# Side-chain swaps in a nanobody against an ArsR-type domain

The site on this bacterial ArsR-type helix-turn-helix protein posed a problem of mixed chemistry. Glutamates, aspartate and arginines lay among nonpolar isoleucines and proline, so a binder had to cover greasy patches without stranding nearby charges.

Target sequence: MDPWVFERAARVIRVLGHPLRLRILESLEIGERNVADLQDELEANQAVISQQLAILRAEDVVAARRDGPRGYYRIIEPKVSHILDCIRQCDLPGRNDLIPLAGLAVLGAGVGDRSDGPDGPPGRRPHP

Starting nanobody: EVQLVESGGGLVQAGGSLRLSCVASGITIENYVMAWYRQPPGNERDWVATILGDRIGYADSVKGRFTVSRDNAKNTLYLQMNSLEPEDTATYYCWDLWNDIWGQGTLVTVSS

Computed backbone of the complex, before any changes:
């Protein structure tokens, strides 16, 4: 694999390592948005949204289109949508998934040595 | 190898309705981010609607009038357009975000 591919992938992954940027991208996944749309949807102020969009744009993850005084954004890095899909299907621990006792939460309280076969994690089915 | 073919465009009176189809081959549209765009005469392409799974987004100018749907058995994306206005006159395109593939477009003309 070309080393340039890894350099590009690493930059994209680094830019995605921010919760607000992920939420912005999830919103843009289902349509074009301007800053006001994102501000309302994500309950964040305009300056913060604009700053995050500038970061995404600098890495060519999103592009802006002007419509008069308003700038509309869309995703131009298709791999972002693939990564978001993986995250939606990923079986990540949440606050409610952790058991209070140290160590036992990681074991999943596996009292069940079950022979009924493991089901796939929730959300592993092909998403329509 | 991925192809998107739009159809269903035509001439319609203001206030009328029209349904566009986008038949896909080479992908299973159920699993993809699919969108409708339109290009009014002499203008750039404007976003109309996007569907991903059960999530659907619409441009403000078409909310309440246009409906996106999908028939997975026919691998076809639909755009139901109601209460059409002359400003809806455009060539309508189907887009697959993940492969960055566009169809050839289908012309919709709304007369006053």
């Amino acid at each position: 694999m070309d080393p340039w591919v890894f350099e590009r992938a690493a930059r994209v992954i680094r830019v995605l390592g921010h919760p607000l940027r992920l939420r912005i991208l999830e919103s843009l996944e289902i349509g074009e948005r301007n800053v006001a749309d994102l501000q309302d949807e994500l309950e964040a102020n305009q300056a913060v949204i604009s700053q995050q969009l500038a970061i995404l744009r600098a890495e060519d993850v999103v592009a802006a289109r002007r419509d008069g005084p308003r700038g509309y954004y869309r995703i131009i890095e298709p791999k972002v949508s693939h990564i978001l899909d993986c995250i939606r299907q990923c079986d990540l621990p949440g606050r409610n998934d952790l058991i209070p006792l140290a160590g036992l939460a990681v074991l999943g309280a596996g009292v069940g040595d079950r022979s009924d076969g493991p089901d796939g994690p929730p959300g592993r089915r092909p998403h329509p | 190898e991925v192809q998107l073919v739009e159809s269903g465009g035509g001439l319609v009176q203001a206030g009328g309705s029209l349904r566009l189809s986008c038949v896909a081959s080479g992908i299973t549209i159920e699993n993809y981010v699919m969108a409708w765009y339109r290009q009014p005469p002499g203008n750039e392409r404007d976003w109309v609607a996007t569907i991903l799974g059960d999530r659907i987004g619409y441009a403000d100018s078409v909310k309440g009038r246009f409906t996106v749907s999908r028939d997975n058995a026919k691998n076809t994306l639909y755009l139901q357009m109601n209460s059409l206005e002359p400003e809806d006159t455009a060539t309508y395109y189907c887009w697959d975000l993940w492969n960055d593939i566009w169809g050839q477009g289908t012309l919709v003309t709304v007369s006053s």

All structures and binding effects here were computed, not measured. Numbering runs sequentially along each chain, without an antibody scheme. Each mutant was built on, and compared with, the best design so far, called the template. The starting nanobody had no reliable modelled pose.

## L52K

If tested, L52K in CDR2 would be expected to come out ahead of the starting template. A defined pose emerged, with Lys52 lying against target Glu29, hydrogen-bonding to Ser81 and forming a salt bridge with Asp85. A flexible cation plausibly suited this acidic patch. The mutant became the template.

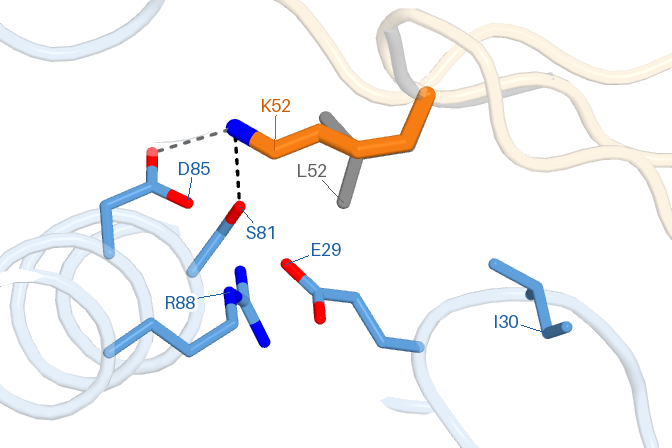
L52K near target Glu29, Ser81 and Asp85, with the old binder overlaid on the new pose (old side chain gray, new orange, target residues blue). Dashes in these pictures mark polar contacts in a single prediction; the text counts only contacts that most of the models share.

## T50E

Model output for T50E in CDR2 was severely impaired binding. Thr50 had rested against target Ile30, whereas the mutant found no dependable pose. A longer, charged side chain probably fitted badly against that nonpolar residue, close to the acidic Glu29.

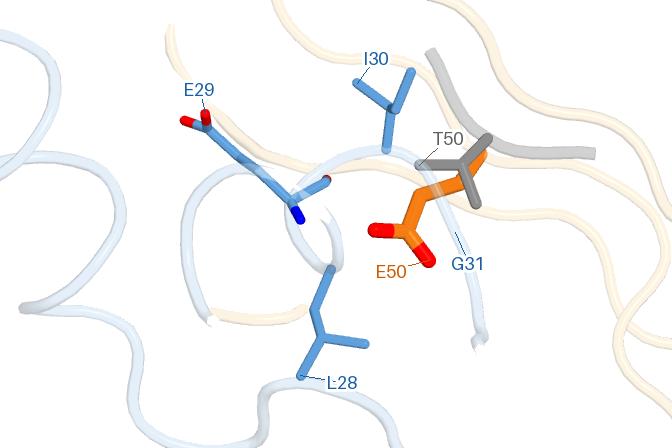
T50E beside target Glu29, Ile30 and Gly31.

## V33A/K52L/G53N

The prediction was that V33A/K52L/G53N weakened binding. Leu52 kept contact with target Glu29 but lacked lysine's links to Ser81 and Asp85. In CDR1, Val33 had grazed Glu29 and Ser81, and alanine grazed only Glu29. Position 53 in CDR2 made no lasting contact either way.

The pose shifted, costing binder Asp46 its salt bridge with target Arg65, and binder Leu97 its packing against Ile76 and Pro78. No single swap could be blamed.

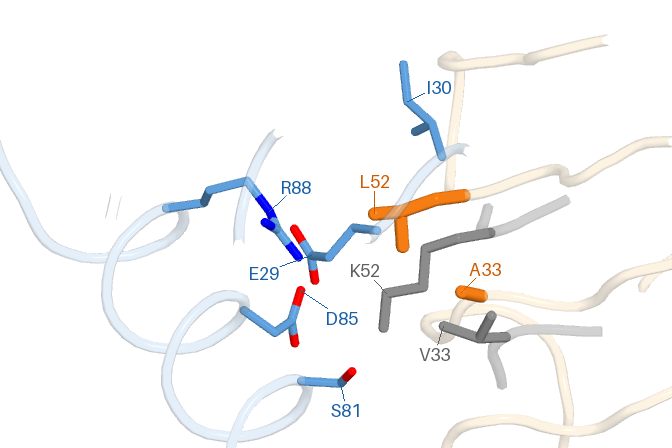
K52L and V33A near target Glu29, Ser81 and Asp85.

## Y32H/T50S/K52L

In a test, Y32H/T50S/K52L would be expected to beat the template. Position 32 in CDR1 stayed off the target, Ser50 met target Ile30 as threonine had, and Leu52 again gave up lysine's polar links while keeping Glu29.

The binder settled differently: its Tyr37 gained packing against target Arg74, and its Leu97 and Trp98 against Ser81, while Leu97 left Ile76 and Pro78. This reseating may have outweighed the lost salt bridge. All three swaps were carried forward, with no way to divide the credit.

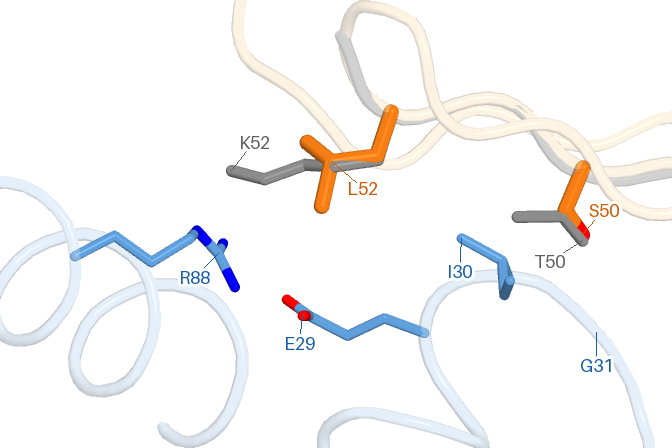
K52L and T50S near target Glu29, Ile30 and Gly31, with the old binder overlaid on the new pose.

## D54R/R55Y/W98M

For D54R/R55Y/W98M, the model gave greatly impaired binding and no credible pose. Asp54 in CDR2 had made no steady contact. Its neighbour Arg55, although near the like-charged target Arg88, had paired with Glu29, hydrogen-bonded to the Glu26 backbone and lain against Ile30. Trp98 in CDR3 had covered target Ser81, His82 and Asp85 and hydrogen-bonded to His82. Losing arginine's charge, tryptophan's broad ring or both probably undid the interface.

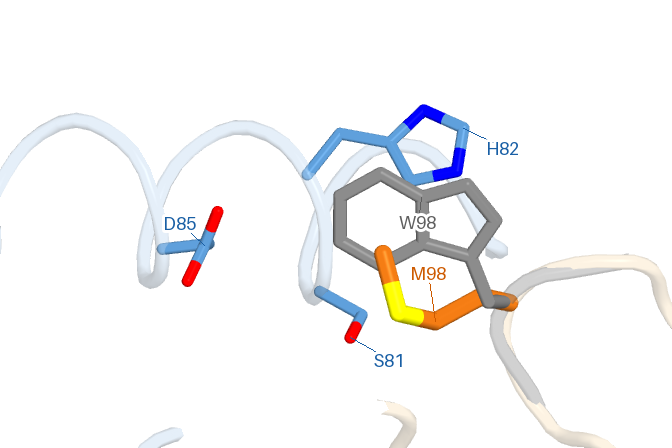
W98M near target Ser81, His82 and Asp85, with the mutant overlaid on the template's pose.

## V33A

On its own, V33A was predicted to strengthen binding. Val33 had pressed against target Glu29, while Ala33 only brushed Glu29 and Ser81. Less bulk may have let the surrounding loops sit more comfortably. The swap joined the template; its earlier appearance had involved different companions and a different background.

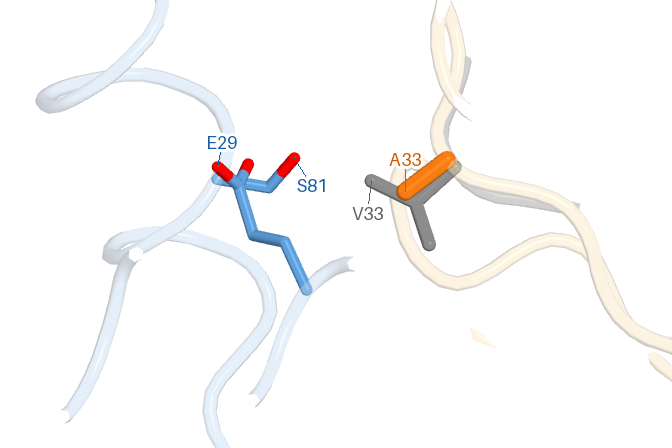
V33A beside target Glu29 and Ser81.

## L52Y/R55W/L97N

At the bench, L52Y/R55W/L97N would be expected to fall far behind the template. No convincing pose remained. Tyrosine added bulk where Leu52 had met target Glu29, and tryptophan could not reproduce Arg55's salt bridge. In CDR3, polar asparagine replaced a leucine that had packed against target Ile75 and Ser81. Any of these could have contributed.

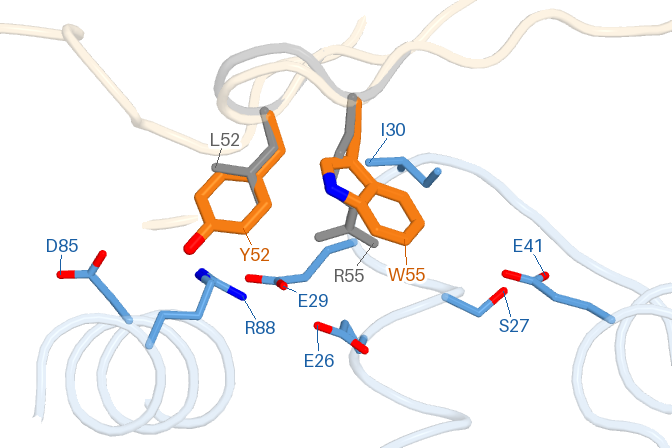
R55W and L52Y near target Glu26, Glu29, Ile30 and Arg88, with the mutant overlaid on the template's pose.

## R55Y/G57F/W98N

Modelling of R55Y/G57F/W98N returned much poorer binding, without a settled pose. The mutant removed Arg55's pairing with target Glu29 and Trp98's ring over Ser81, His82 and Asp85. It also put a phenyl group where Gly57 of CDR2 had just skimmed target Ile30. Lost anchors and crowding were both plausible causes.

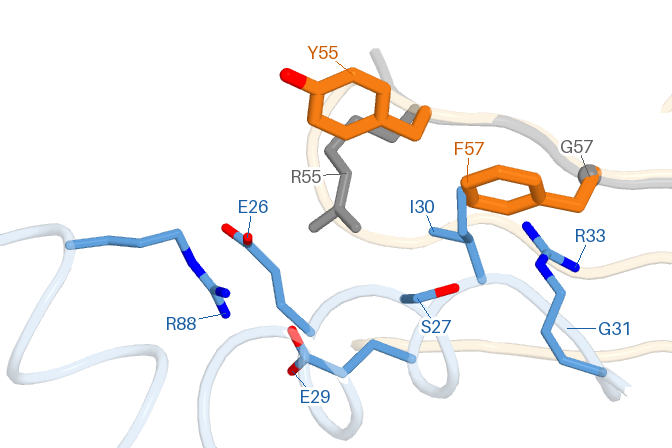
R55Y and G57F near target Glu26, Glu29 and Ile30, with the mutant overlaid on the template's pose.

## W95Q

The forecast was that W95Q in CDR3 weakened binding. Trp95 had lightly touched target Arg74 and Ile75 on a strand, and glutamine reached only Arg74. So faint a contact hardly explained the loss; the ring may also have supported the binder's own loop.

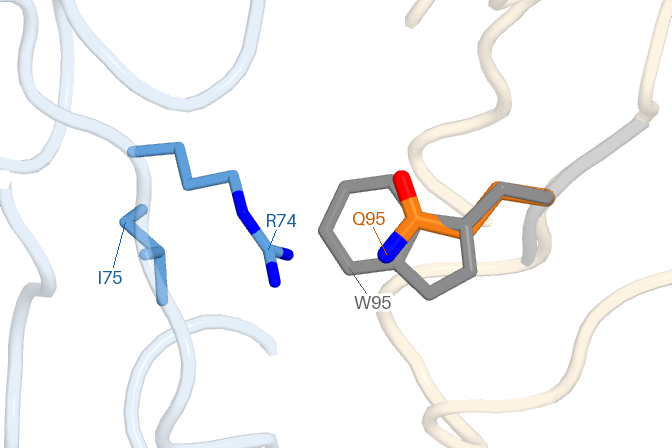
W95Q beside target Arg74 and Ile75.

## L52F

If assayed, L52F would be expected to trail the template badly. Phe52 kept leucine's contact with target Glu29 and extended to Arg88. Elsewhere, binder Leu97 came off target Ser81, and binder Trp98 traded a hydrogen bond with His82 for one with Ser81. The rigid ring seemed to have disturbed the seating of CDR3.

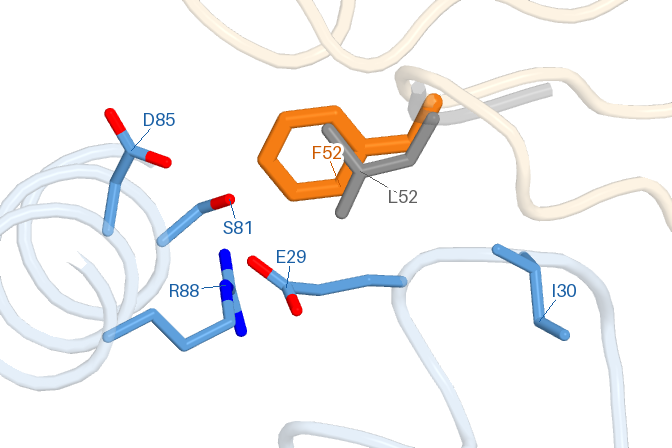
L52F near target Glu29, Asp85 and Arg88.

## R55Y/I56L/L97M

Computed binding for R55Y/I56L/L97M was heavily impaired, and no pose could be trusted. The swaps at Ile56 in CDR2, which had skimmed target Ile30, and at Leu97, which had lain against Ile75 and Ser81, were chemically mild. That made the loss of Arg55's bonds to target Glu26 and Glu29 the likeliest cause, though it was not isolated.

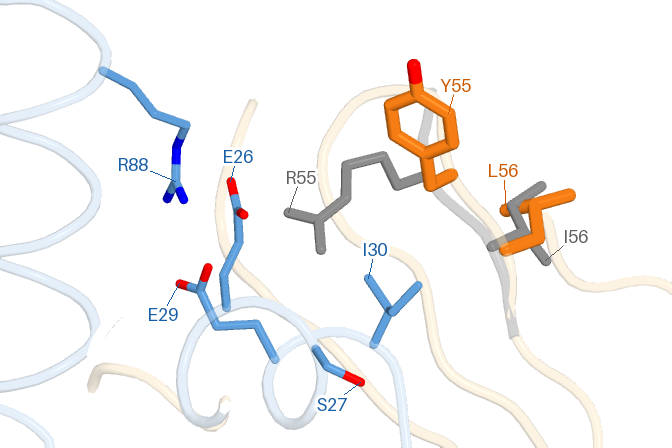
R55Y and I56L near target Glu26, Glu29 and Ile30, with the mutant overlaid on the template's pose.

## T28S

T28S in CDR1 was predicted to leave binding essentially unchanged. Neither threonine nor serine held any contact with the target, so removing a methyl group presumably mattered little. The template kept Thr28.

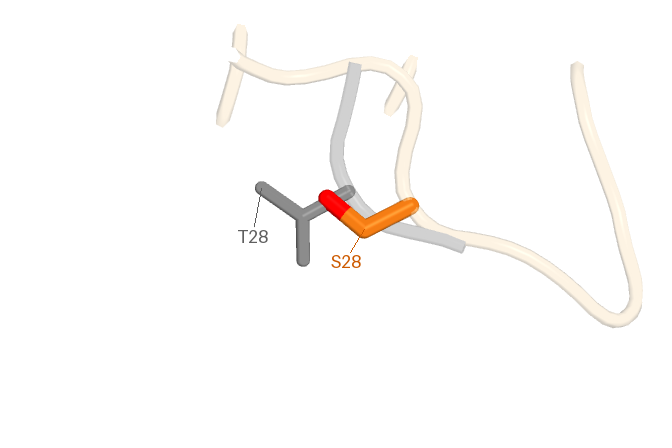
T28S, with no target residue close enough to be drawn.

## A33L

Put to a test, A33L would be expected to finish well behind the template. Leucine packed against target Glu29, which alanine had only brushed. Binder Leu97 moved from target Ser81 to Pro78, and binder Trp98 again exchanged a His82 hydrogen bond for one with Ser81. The order of alanine, valine, then leucine suggested that bulk here displaced better contacts.

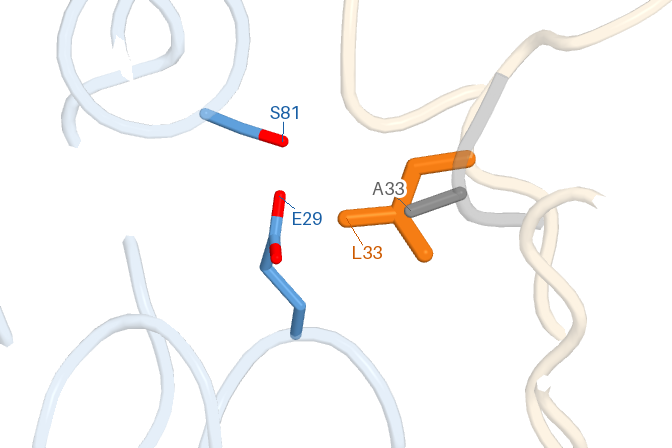
A33L beside target Glu29 and Ser81.

## L97Y

The model's result for L97Y was sharply impaired binding. Tyr97 retained leucine's packing against target Ile75 and Ser81 and added a hydrogen bond to the Glu77 backbone. These contacts did not account for the drop, although the larger ring may have fitted awkwardly.

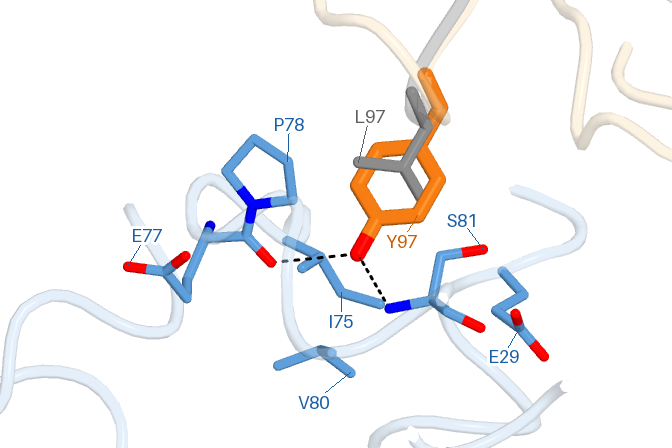
L97Y near target Ile75, Glu77 and Ser81.

## L52K

On this template, the prediction was that L52K left binding about the same. Lys52 lay against target Glu29 as leucine had and regained the Asp85 salt bridge, but it sat near the positive Arg88 and lacked its earlier Ser81 bond. Attraction and repulsion may have cancelled, and Leu52 stayed.

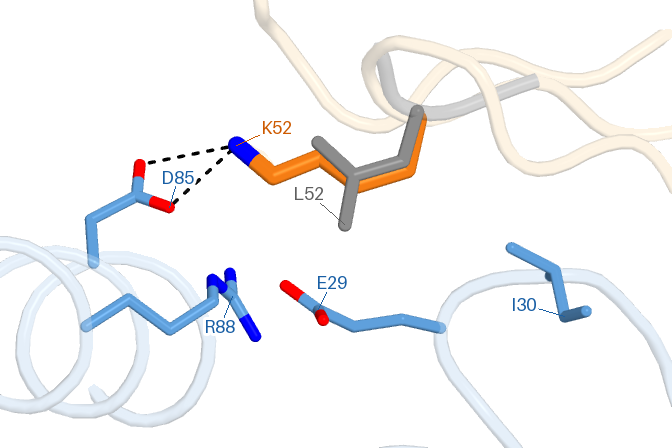
L52K near target Glu29, Asp85 and Arg88.

## L97F

If tested, L97F would be expected to land far below the template. Phe97 added target Glu77 and Pro78 to leucine's contacts with Ile75 and Ser81, while Tyr37 in the binder's framework lost its packing against target Glu32. With tyrosine and phenylalanine both scoring poorly, ring size or shape looked a likelier problem than the hydroxyl.

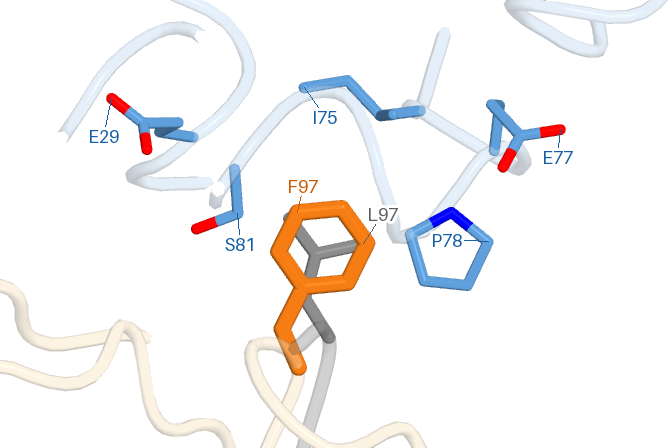
L97F near target Ile75, Glu77, Pro78 and Ser81.

## D100H

Model output for D100H in CDR3 was strongly impaired binding. Asp100 had rested on target Pro78, and histidine reached Ile76 as well. Binder Leu97 gained contact with target Glu29, but binder Tyr37 again lost its packing against Glu32. The ring may have tilted the nanobody away from that loop.

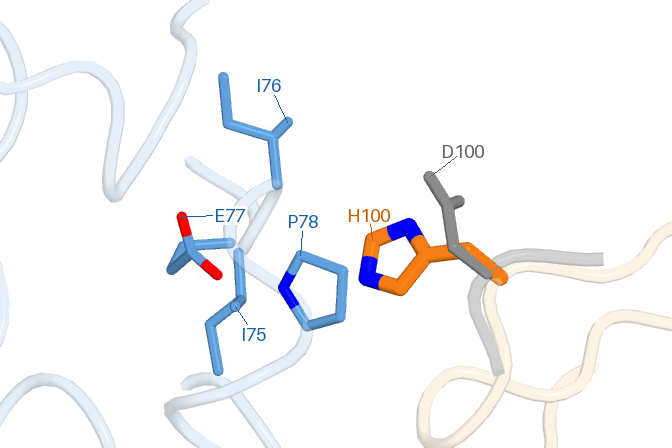
D100H near target Ile76 and Pro78.

## What this target asks of a binder

The best design carried Y32H/V33A/T50S, with position 52 back at leucine. It had a confidently modelled interface and was predicted to bind far better than the starting nanobody.

Final nanobody: EVQLVESGGGLVQAGGSLRLSCVASGITIENHAMAWYRQPPGNERDWVASILGDRIGYADSVKGRFTVSRDNAKNTLYLQMNSLEPEDTATYYCWDLWNDIWGQGTLVTVSS

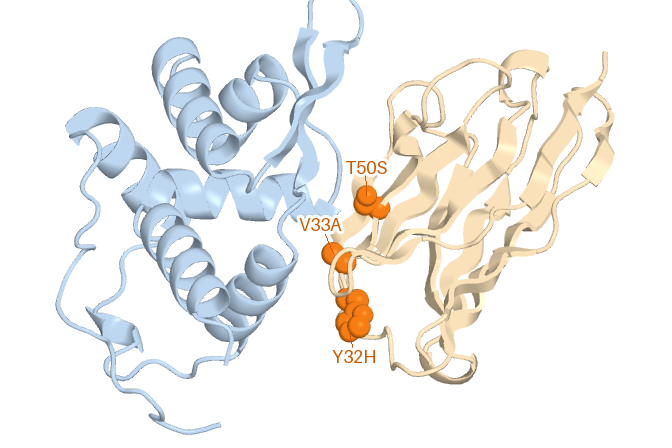
The final complex, with the target pale blue, the binder pale orange and side chains that differ from the start as orange spheres.

The predictions favored a binder that spanned the target's Glu26–Ile30 and Pro78–Asp85 helical patches. On the first, CDR2 supplied Arg55 for Glu29 and the Glu26 backbone, a small Ser50 against Ile30, and leucine or lysine at 52 against Glu29. On the second, CDR3 supplied the broad, hydrogen-bonding Trp98 at His82, an aliphatic Leu97 between Ile75 and Ser81, and a compact Asp100 on Pro78. Framework Tyr37 and Trp47 held the target's Gly31–Glu32 loop. The case for Arg55 and Trp98 rested on their contacts and on combined swaps only.

The models also preferred alanine at binder position 33 and tryptophan over glutamine at 95. They disfavored glutamate at 50, bulk at 33, and the rings tried at 52, 97 and 100. Larger side chains often touched more of this target yet lowered predicted binding, so the predictions favored keeping the existing fit over adding contacts.